The starting design is a 68-residue minibinder modelled against the receptor-like serine/threonine-protein kinase SD1-8 of Ziziphus jujuba.

Target sequence: MKMKTSKVYLFFFFCFLGSLYALDTLIHGKTLHSNETLVSAGGVFELGFFTPSKSRFGYLGIWFKNDRNRKPVWVSNREIRYAVSTGVLYIRYDGNLVLSDRMSIPNIVNNGAGPTSNKTSAKLLDSGNLILLEAGKTIWQSFDYPTDTLLPGMSLGWFNKGNADRERKQYLSSWLSPSDPNIGLYFIGLDMVDLTKSNVWRQDHAY

Starting design: MKRAELTLHNDGSLEIKYEDPDDVILSLSHADKNDDDKEFVLITINDDEFLIFFDEDGKATKAEELDE

Co-folded model of the target and the binder:
């Protein structure tokens, strides 16, 4: 209910018109709060905070904007739990995209992709891809880190084989439960013997 | 309109055929159980839904398409 600029009826009309334009980009000096979203330029996807049914925790996710159920197609750092309404997303002075609350160690969303300045921006594309840009180049993207959903333009596979620092396997993994987006036991990925095939399997977590 | 077919081969691999590969959304549900206490996951390929069942070693053994 509270607006940042305090409402007056005449002034409210102009401030409300400004806030009708969805923003697809987060820059340094701005914070995305738990009650706010980014919306891709064509209004296709929305990035924001959600709470799964019967959960007391908030998570950062992406969903189709016109999906009334707001079923997430991507969840950032699925092991990170925040109290409802406490999460924030911002670009830190070093250019990293950070997910945090008031109490815990900040989580770096773009883990493994080090910016060189605070002149980065995070942008939600109409493809559903969240990208971190520096100097016009994409230095990190959410499409490289699938959760339980593969969107058009995403890949599954095994990338940079033989390079221990850059090797990455991309596969889908189920949620642990309807209320817990943590990594579950079921996976879809490329077959390790015949890379033209996919597999679905259950993996025991008792390791 | 059916846009995809999913085939589970005897070796446990999946074959997915779809009319427009550039417009596919594939998702994997959390596990659930049916009335016979058999564990399954739901795989959704656009508007088509498939139940996948597993053996005790975690290998997929059956795929069952849900009718709309």
């Amino acid at each position: 209910m509270k607006m940042k600029t305090s409402k007056v009826y005449l002034f409210f009309f102009f401030c409300f018109l400004g806030s009708l334009y969805a923003l697809d980009t987060l820059i340094h000096g701005k914070t995305l709060h738990s009650n706010e979203t980014l919306v891709s330029a064509g209004g296709v996807f929305e990035l924001g905070f959600f709470t799964p049914s019967k959960s007391r925790f908030g998570y950062l996710g992406i969903w189709f904007k016109n999906d009334r159920n707001r079923k997430p197609v991507w969840v950032s750092n699925r092991e990170i739990r925040y109290a409802v309404s406490t999460g924030v997303l911002y670009i830190r002075y070093d250019g990293n995209l950070v997910l945090s609350d008031r109490m815990s160690i900040p989580n770096i969303v773009n883990n493994g992709a080090g910016p060189t300045s605070n002149k980065t921006s995070a942008k939600l594309l109409d493809s559903g891809n969240l990208i971190l840009l520096e100097a016009g180049k994409t230095i990190w993207q959410s499409f490289d880190y699938p959760t339980d959903t593969l969107l058009p333009g995403m890949s599954l596979g095994w990338f940079n084989k033989g390079n221990a620092d850059r090797e990455r396997k991309q596969y889908l993994s189920s949620w642990l439960s309807p209320s817990d987006p943590n990594i579950g036991l079921y996976f879809i990925g490329l077959d390790m013997v015949d890379l033209t095939k996919s597999n679905v399997w259950r993996q025991d977590h008792a390791y | 309109m059916k846009r995809a077919e999913l085939t589970l081969h005897n070796d446990g691999s999946l074959e997915i055929k779809y009319e427009d590969p550039d417009d596919v959304i594939l998702s994997l549900s959390h596990a659930d159980k049916n009335d016979d206490d058999k564990e399954f996951v739901l795989i959704t390929i656009n508007d088509d839904e498939f139940l996948i069942f597993f053996d005790e070693d975690g290998k997929a053994t059956k795929a069952e398409e849900l009718d709309e």

No binding measurements stand behind this account; every structure and outcome is computed.

The binder's third strand makes backbone hydrogen bonds to the target's Asp148 and Leu150, while its second strand bonds to the target's Ser198. The binder's Ala31, Glu39, Val41 and Phe54 gather around the target's Tyr186. Each design mutates the working design, the best so far, and is compared with it.

## Design 1: position 22

The binder's Asp22, in a loop, only grazes the target's Pro152. How does Asp22→Asn alter the interaction?

Prediction: It leaves the interaction essentially unaltered. Asparagine grazes the same proline, so the negative charge seems unimportant here. The mutation is not kept.

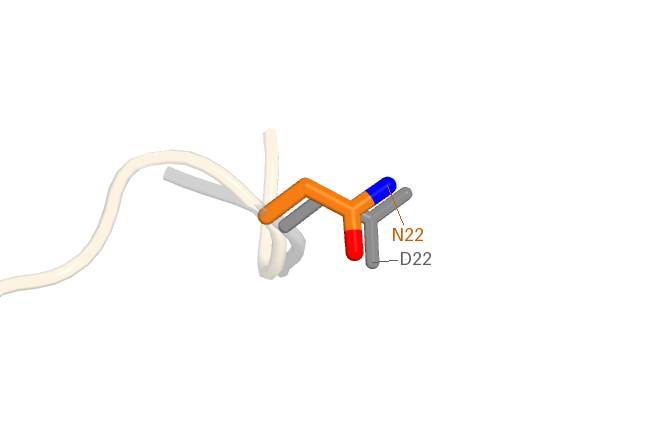
Asp22→Asn, with the old side chain gray and the new one orange; target residues, blue in the close-ups, are too distant to appear here. These views use one predicted model apiece and draw its polar contacts as dashes; a bond that most other predictions lack is treated as absent in the text.

## Design 2: positions 25, 26 and 30

In the binder's third strand, Ile25 rests against the target's Phe64, Leu151 and Pro152, and Leu26 against its Leu150 and Leu172. The binder's loop residue His30 meets the target's Trp175, Ser177 and Pro178. Do Ile25→Val, Leu26→Lys and His30→Phe together sacrifice binding strength?

Prediction: Yes, a great deal is sacrificed, and the design is dropped. Valine loses isoleucine's contacts, lysine retains only the backbone bond to Leu150, and phenylalanine keeps histidine's partners. The binder's Glu39 also stops leaning on the target's Tyr186. Lost hydrophobic packing is the likely cause, though no mutation can be blamed individually.

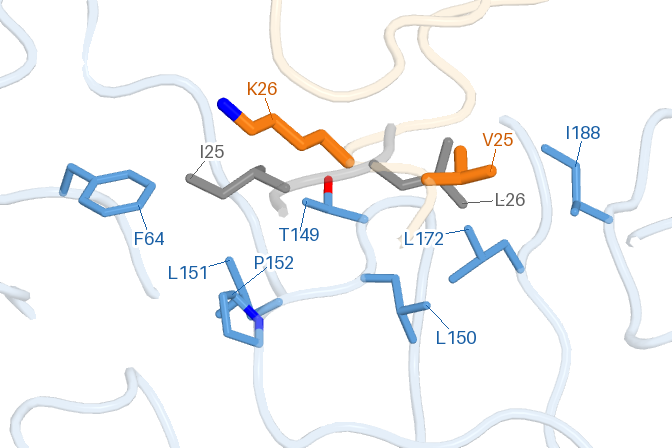
Ile25→Val and Leu26→Lys, with the target's Phe64, Leu150, Leu151, Pro152 and Leu172.

## Design 3: position 28

The binder's Leu28, on the third strand, nestles among the target's Ser173, Ser174, Tyr186, Phe187 and Ile188. Is binding gained or reduced with Leu28→Ala?

Prediction: Reduced, so leucine stays. Alanine keeps the backbone bond to the target's Asp148 but, of those neighbors, reaches only Ile188. A methyl group probably leaves this pocket underfilled, and new contacts along the binder's second strand do not compensate.

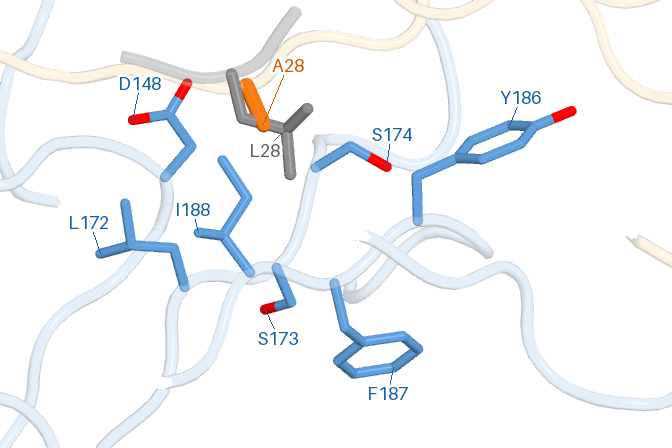
Leu28→Ala, with the target's Asp148, Ser173, Ser174, Tyr186, Phe187 and Ile188.

## Design 4: position 26

The binder's Leu26 lies against the target's Leu150 and Leu172. True or false: Leu26→Met would boost affinity.

Prediction: False; affinity stays about level. Methionine preserves these contacts and also reaches the target's Ile188, suggesting that either nonpolar side chain suits the patch. Leucine is retained.

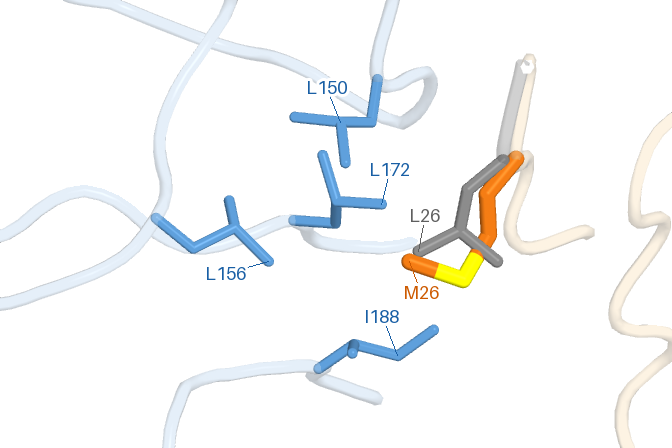
Leu26→Met, with the target's Leu150, Leu172 and Ile188.

## Design 5: position 60

The binder's Ala60, in a loop, has only faint contact with the target's Val200. What does Ala60→Gly do to the interaction?

Prediction: The interaction is much the same. Glycine forms a backbone hydrogen bond with Val200, but added flexibility may offset the benefit. Alanine stays.

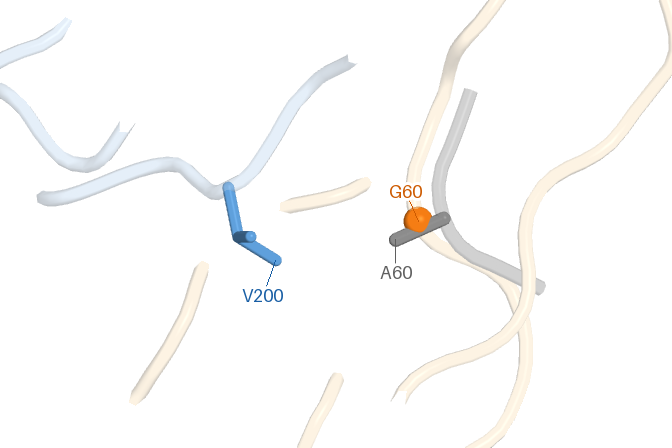
Ala60→Gly, beside the target's Val200.

## Design 6: position 12

The binder's Gly12, on the second strand, brushes the target's Asn199 and Val200. Does Gly12→Ser sacrifice binding strength?

Prediction: No, strength is preserved. Serine merely skims Asn199, and its hydroxyl apparently finds no useful target partner. The working design is unchanged.

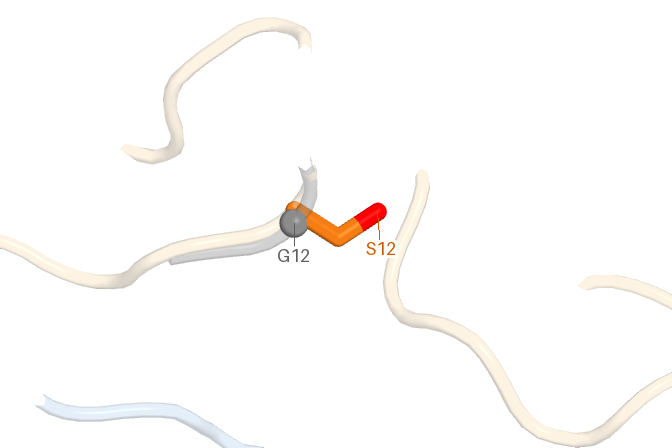
Gly12→Ser, with no target residue near enough to draw.

## Design 7: positions 14, 15 and 28

The binder's Leu14 bonds through its backbone to the target's Ser198 and leans on its Val200. The binder's Glu15 has no lasting target contact, and its Leu28 occupies the pocket beside the target's Tyr186. Is binding gained or reduced with Leu14→Ala, Glu15→Ser and Leu28→Ile?

Prediction: Gained, and this becomes the working design. Ala14 now makes its backbone bond to Val200, and Ser15 lightly meets the target's Lys197, Ser198 and Asn199. The binder's Ile16 gains contact with Val200, and its Lys17 with the target's Lys197. Ile28 fits against the target's Asp148, Ser174, Tyr186 and Ile188.

Smaller side chains may let the second strand settle better along the target. However, similar strand contacts appear with Leu28→Ala, so a filled pocket probably matters too. None of the three mutations can take the credit alone.

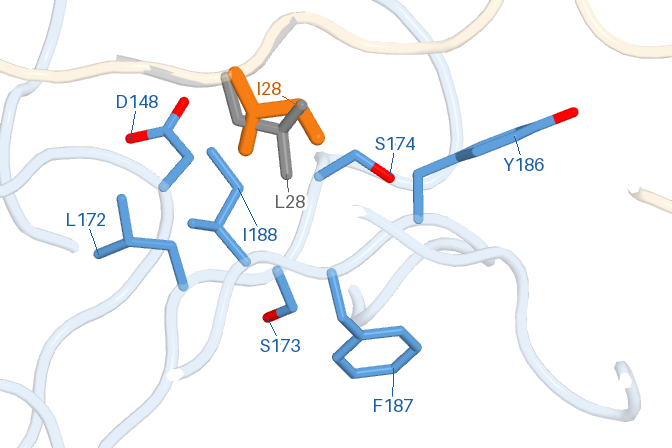
Leu28→Ile, with the target's Asp148, Ser174, Tyr186 and Ile188.

## Design 8: positions 9, 14 and 28

The binder's His9, on the first strand, grazes the target's Lys197. The binder's Ala14 bonds to the target's Val200, and its Ile28 fills the pocket. True or false: His9→Gln, Ala14→Val and Ile28→His together would boost affinity.

Prediction: False; affinity goes down, and the design is set aside. Yet Gln9 hydrogen-bonds to the target's Asn199, Val14 keeps its backbone bond, and His28 adds hydrogen bonds to the backbone of the target's Ser174 and Tyr186. The contacts do not explain the loss. Burying a polar ring may be costly, but that change is not tested alone.

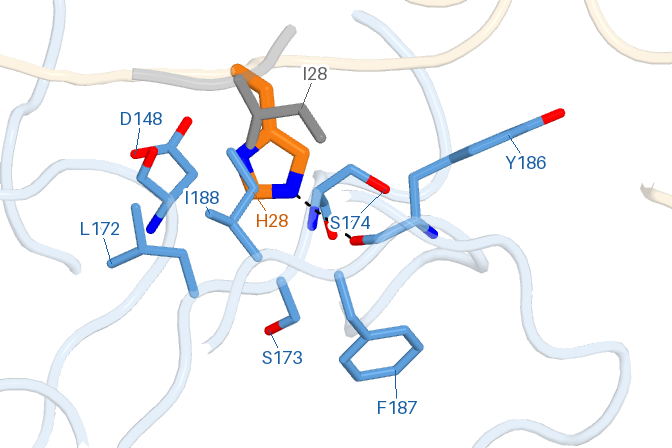
Ile28→His, with the target's Asp148, Leu172, Ser173, Ser174, Tyr186 and Ile188.

## Design 9: position 65

The binder's Glu65, on the seventh strand, makes no consistent target contact. How does Glu65→Lys alter the interaction?

Prediction: It makes no real difference. Lysine also stays clear of the target, which probably explains why reversing the charge matters so little. Glutamate remains.

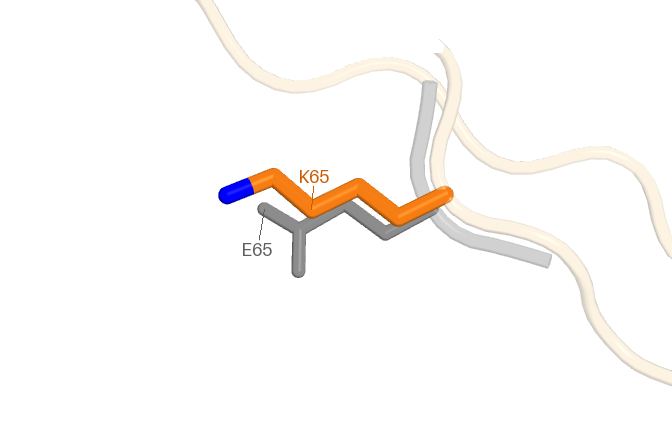
Glu65→Lys, with no target residue in drawing range.

## Design 10: position 13

In the working design, the binder's Ser13, on the second strand, has no stable target partner. Does Ser13→Thr sacrifice binding strength?

Prediction: No, strength holds. Threonine brushes the target's Val200 and Trp201, presumably too lightly to matter, and is not adopted.

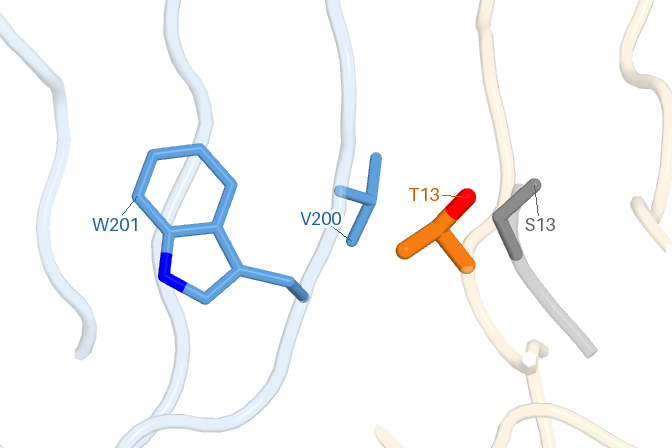
Ser13→Thr, with the target's Val200 and Trp201.

## Design 11: position 58

The binder's Gly58, in a loop, sits at the fringe of the target's Arg202. Is binding gained or reduced with Gly58→Ala?

Prediction: Neither; it is about unchanged. Alanine rests against Arg202, and the binder's Ile43 reaches the target's Ile188, but these additions seem too small to help. Glycine stays.

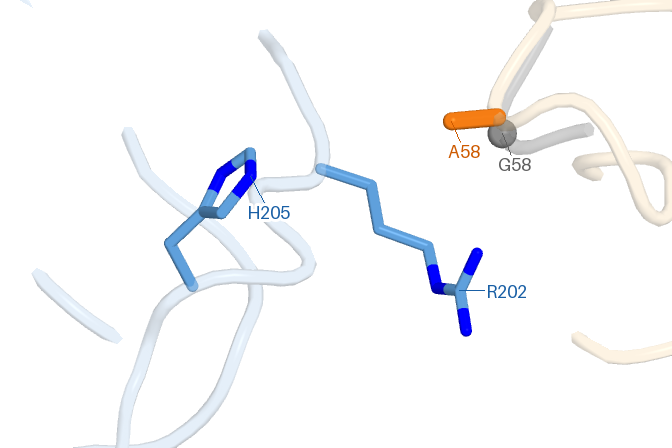
Gly58→Ala, with the target's Arg202 and His205.

## Design 12: position 16

The binder's Ile16, on the second strand, contacts the target's Ile188 and Val200 and bonds through its backbone to the target's Ser198. True or false: Ile16→Val would boost affinity.

Prediction: False; affinity stays roughly level. Valine keeps the bond and lies against Ser198 instead of the two nonpolar residues. A slightly smaller branched side chain seems sufficient, though isoleucine is retained.

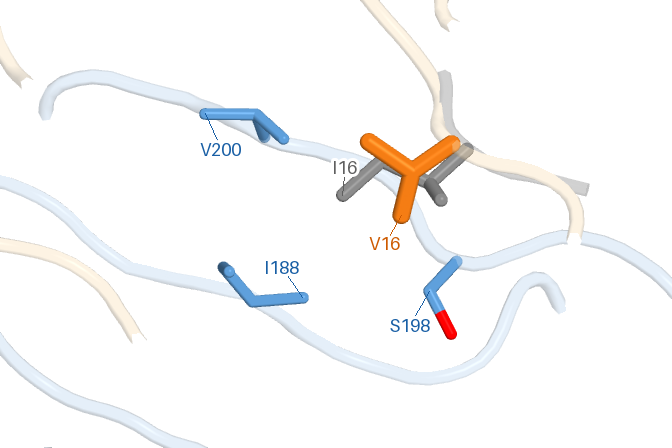
Ile16→Val, with the target's Ile188, Ser198 and Val200.

## Design 13: position 14

The binder's Ala14 ties the second strand to the backbone of the target's Val200. How does Ala14→Lys alter the interaction?

Prediction: The interaction is greatly diminished, so alanine stays. The backbone bond disappears, and lysine only skims the target's Ser198. The binder shifts, and new contacts from its Ile43, Phe54 and Asp55 do not make up the loss. Leucine, alanine and valine each support a backbone bond here, so a long, charged side chain probably disrupts the strand pairing.

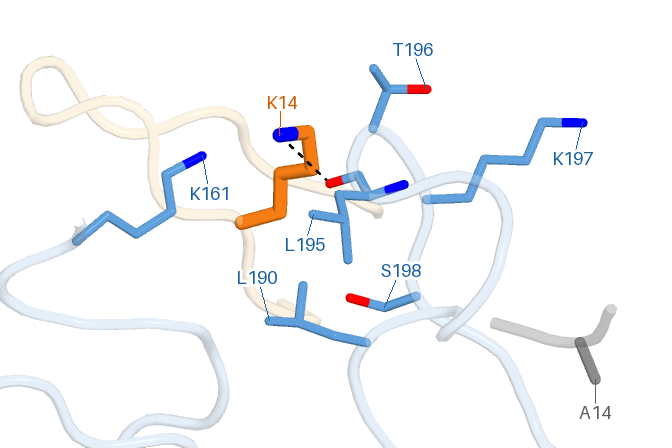
Ala14→Lys, with the old binder overlaid on the new pose, near the target's Leu190, Leu195, Lys197 and Ser198.

## Design 14: position 16

The binder's Ile16 lies against the target's Ile188 and Val200. Does Ile16→Ala sacrifice binding strength?

Prediction: Yes, strength is sacrificed, and the mutation is discarded. Alanine keeps the backbone bond to the target's Ser198 but loses the side-chain packing. Since valine is tolerated, this position probably needs some branched, nonpolar bulk, which may also stabilize the strand.

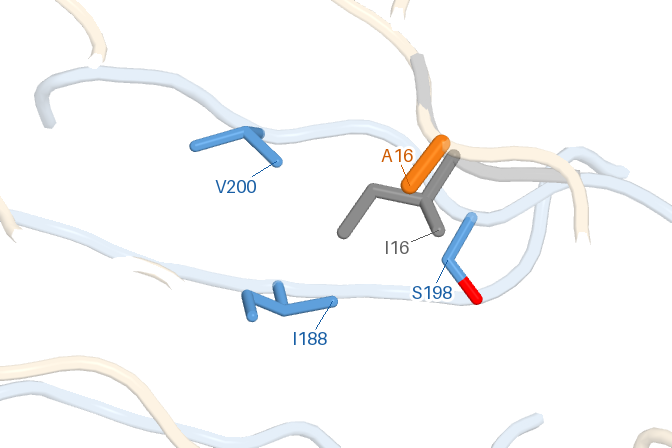
Ile16→Ala, with the target's Ile188, Ser198 and Val200.

## Design 15: position 9

The binder's His9 makes only glancing contact with the target's Lys197. Is binding gained or reduced with His9→Asn?

Prediction: Gained, and this becomes the working design. Asparagine itself just brushes the target's Asn199, but the binder's Ser15 now hydrogen-bonds to that residue, and the binder's Ile43 meets the target's Val200. The benefit may be indirect, with a compact side chain letting its neighbors settle.

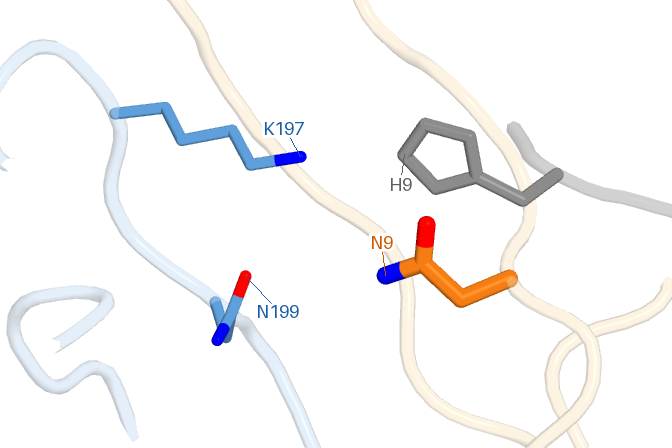
His9→Asn, with the target's Lys197 and Asn199.

## Design 16: position 13

With Asn9 in place, the binder's Ser13 grazes the target's Val200 and Trp201. True or false: Ser13→Thr would now boost affinity.

Prediction: False; affinity again stays level. Threonine rests against Trp201, while the binder's Ile43 loses contact with Val200, and the two effects may cancel. Serine remains.

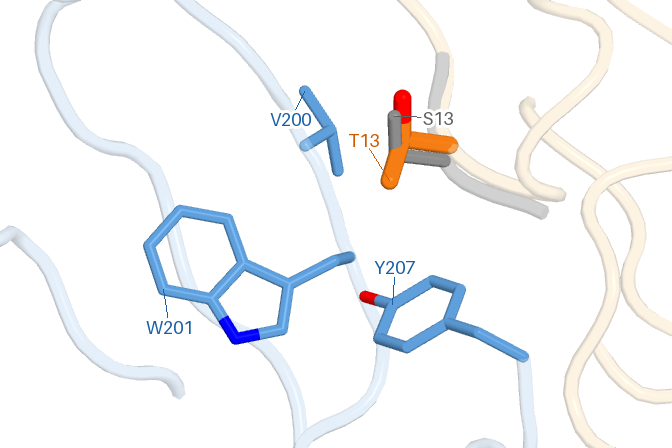
Ser13→Thr, with the target's Val200, Trp201 and Tyr207.

## Design 17: position 30

The binder's His30 lies against the target's Trp175, Ser177 and Pro178. What does His30→Tyr do to the interaction?

Prediction: It leaves the interaction about the same. Tyrosine keeps those partners, suggesting that either ring serves. Elsewhere, the binder's Lys17 gains a salt bridge to the target's Asp194, while the binder's Ile16 loses contact with the target's Val200. Histidine stays.

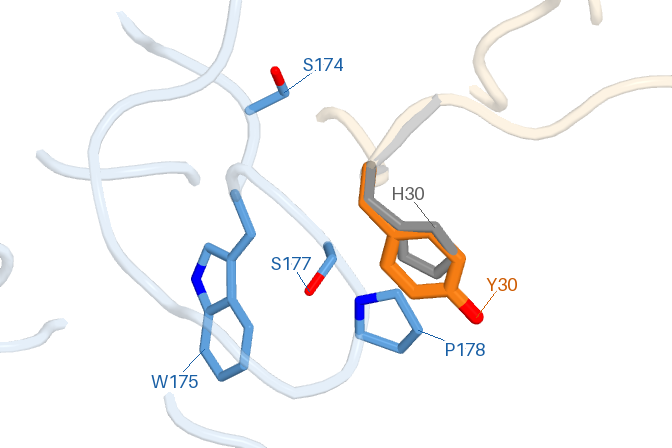
His30→Tyr, with the target's Trp175, Ser177 and Pro178.

## What the target wants

The best overall is Design 15, carrying His9→Asn, Leu14→Ala, Glu15→Ser and Leu28→Ile. It is predicted to be far better than the start, with a confidently modelled interface.

Final design: MKRAELTLNNDGSASIKYEDPDDVILSISHADKNDDDKEFVLITINDDEFLIFFDEDGKATKAEELDE

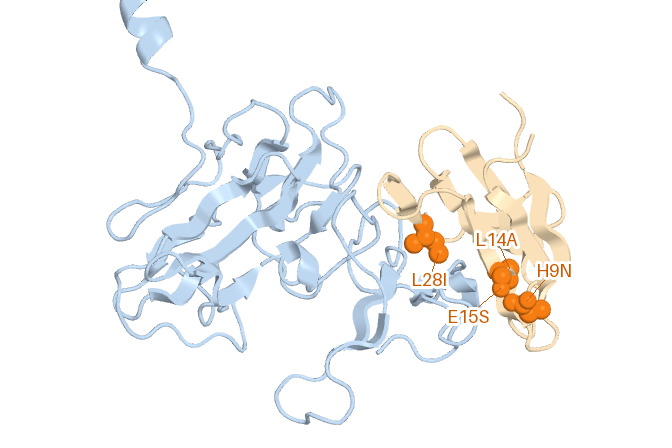
The final complex, with the target pale blue, the binder pale orange and the mutated side chains as orange spheres.

The predictions favor backbone pairing along two binder strands: positions 14 and 16 with the target's Val200 and Ser198, and positions 26 and 28 with its Leu150 and Asp148. On the second strand, they favor alanine at 14 together with serine at 15, and isoleucine or valine at 16, with asparagine nearby at 9. On the third, they favor nonpolar bulk: isoleucine at 25, leucine or methionine at 26, and isoleucine in the pocket at 28. Histidine or tyrosine suits position 30. The binder's Ala31, Glu39, Val41 and Phe54 still surround the target's Tyr186, although no design varies them.

The predictions argue against lysine at 14, alanine at 16 or 28, and, less certainly, trading away the nonpolar contacts at 25 and 26. They also suggest that extra hydrogen bonds or peripheral contacts count for little unless the paired strands and their hydrophobic packing fit well.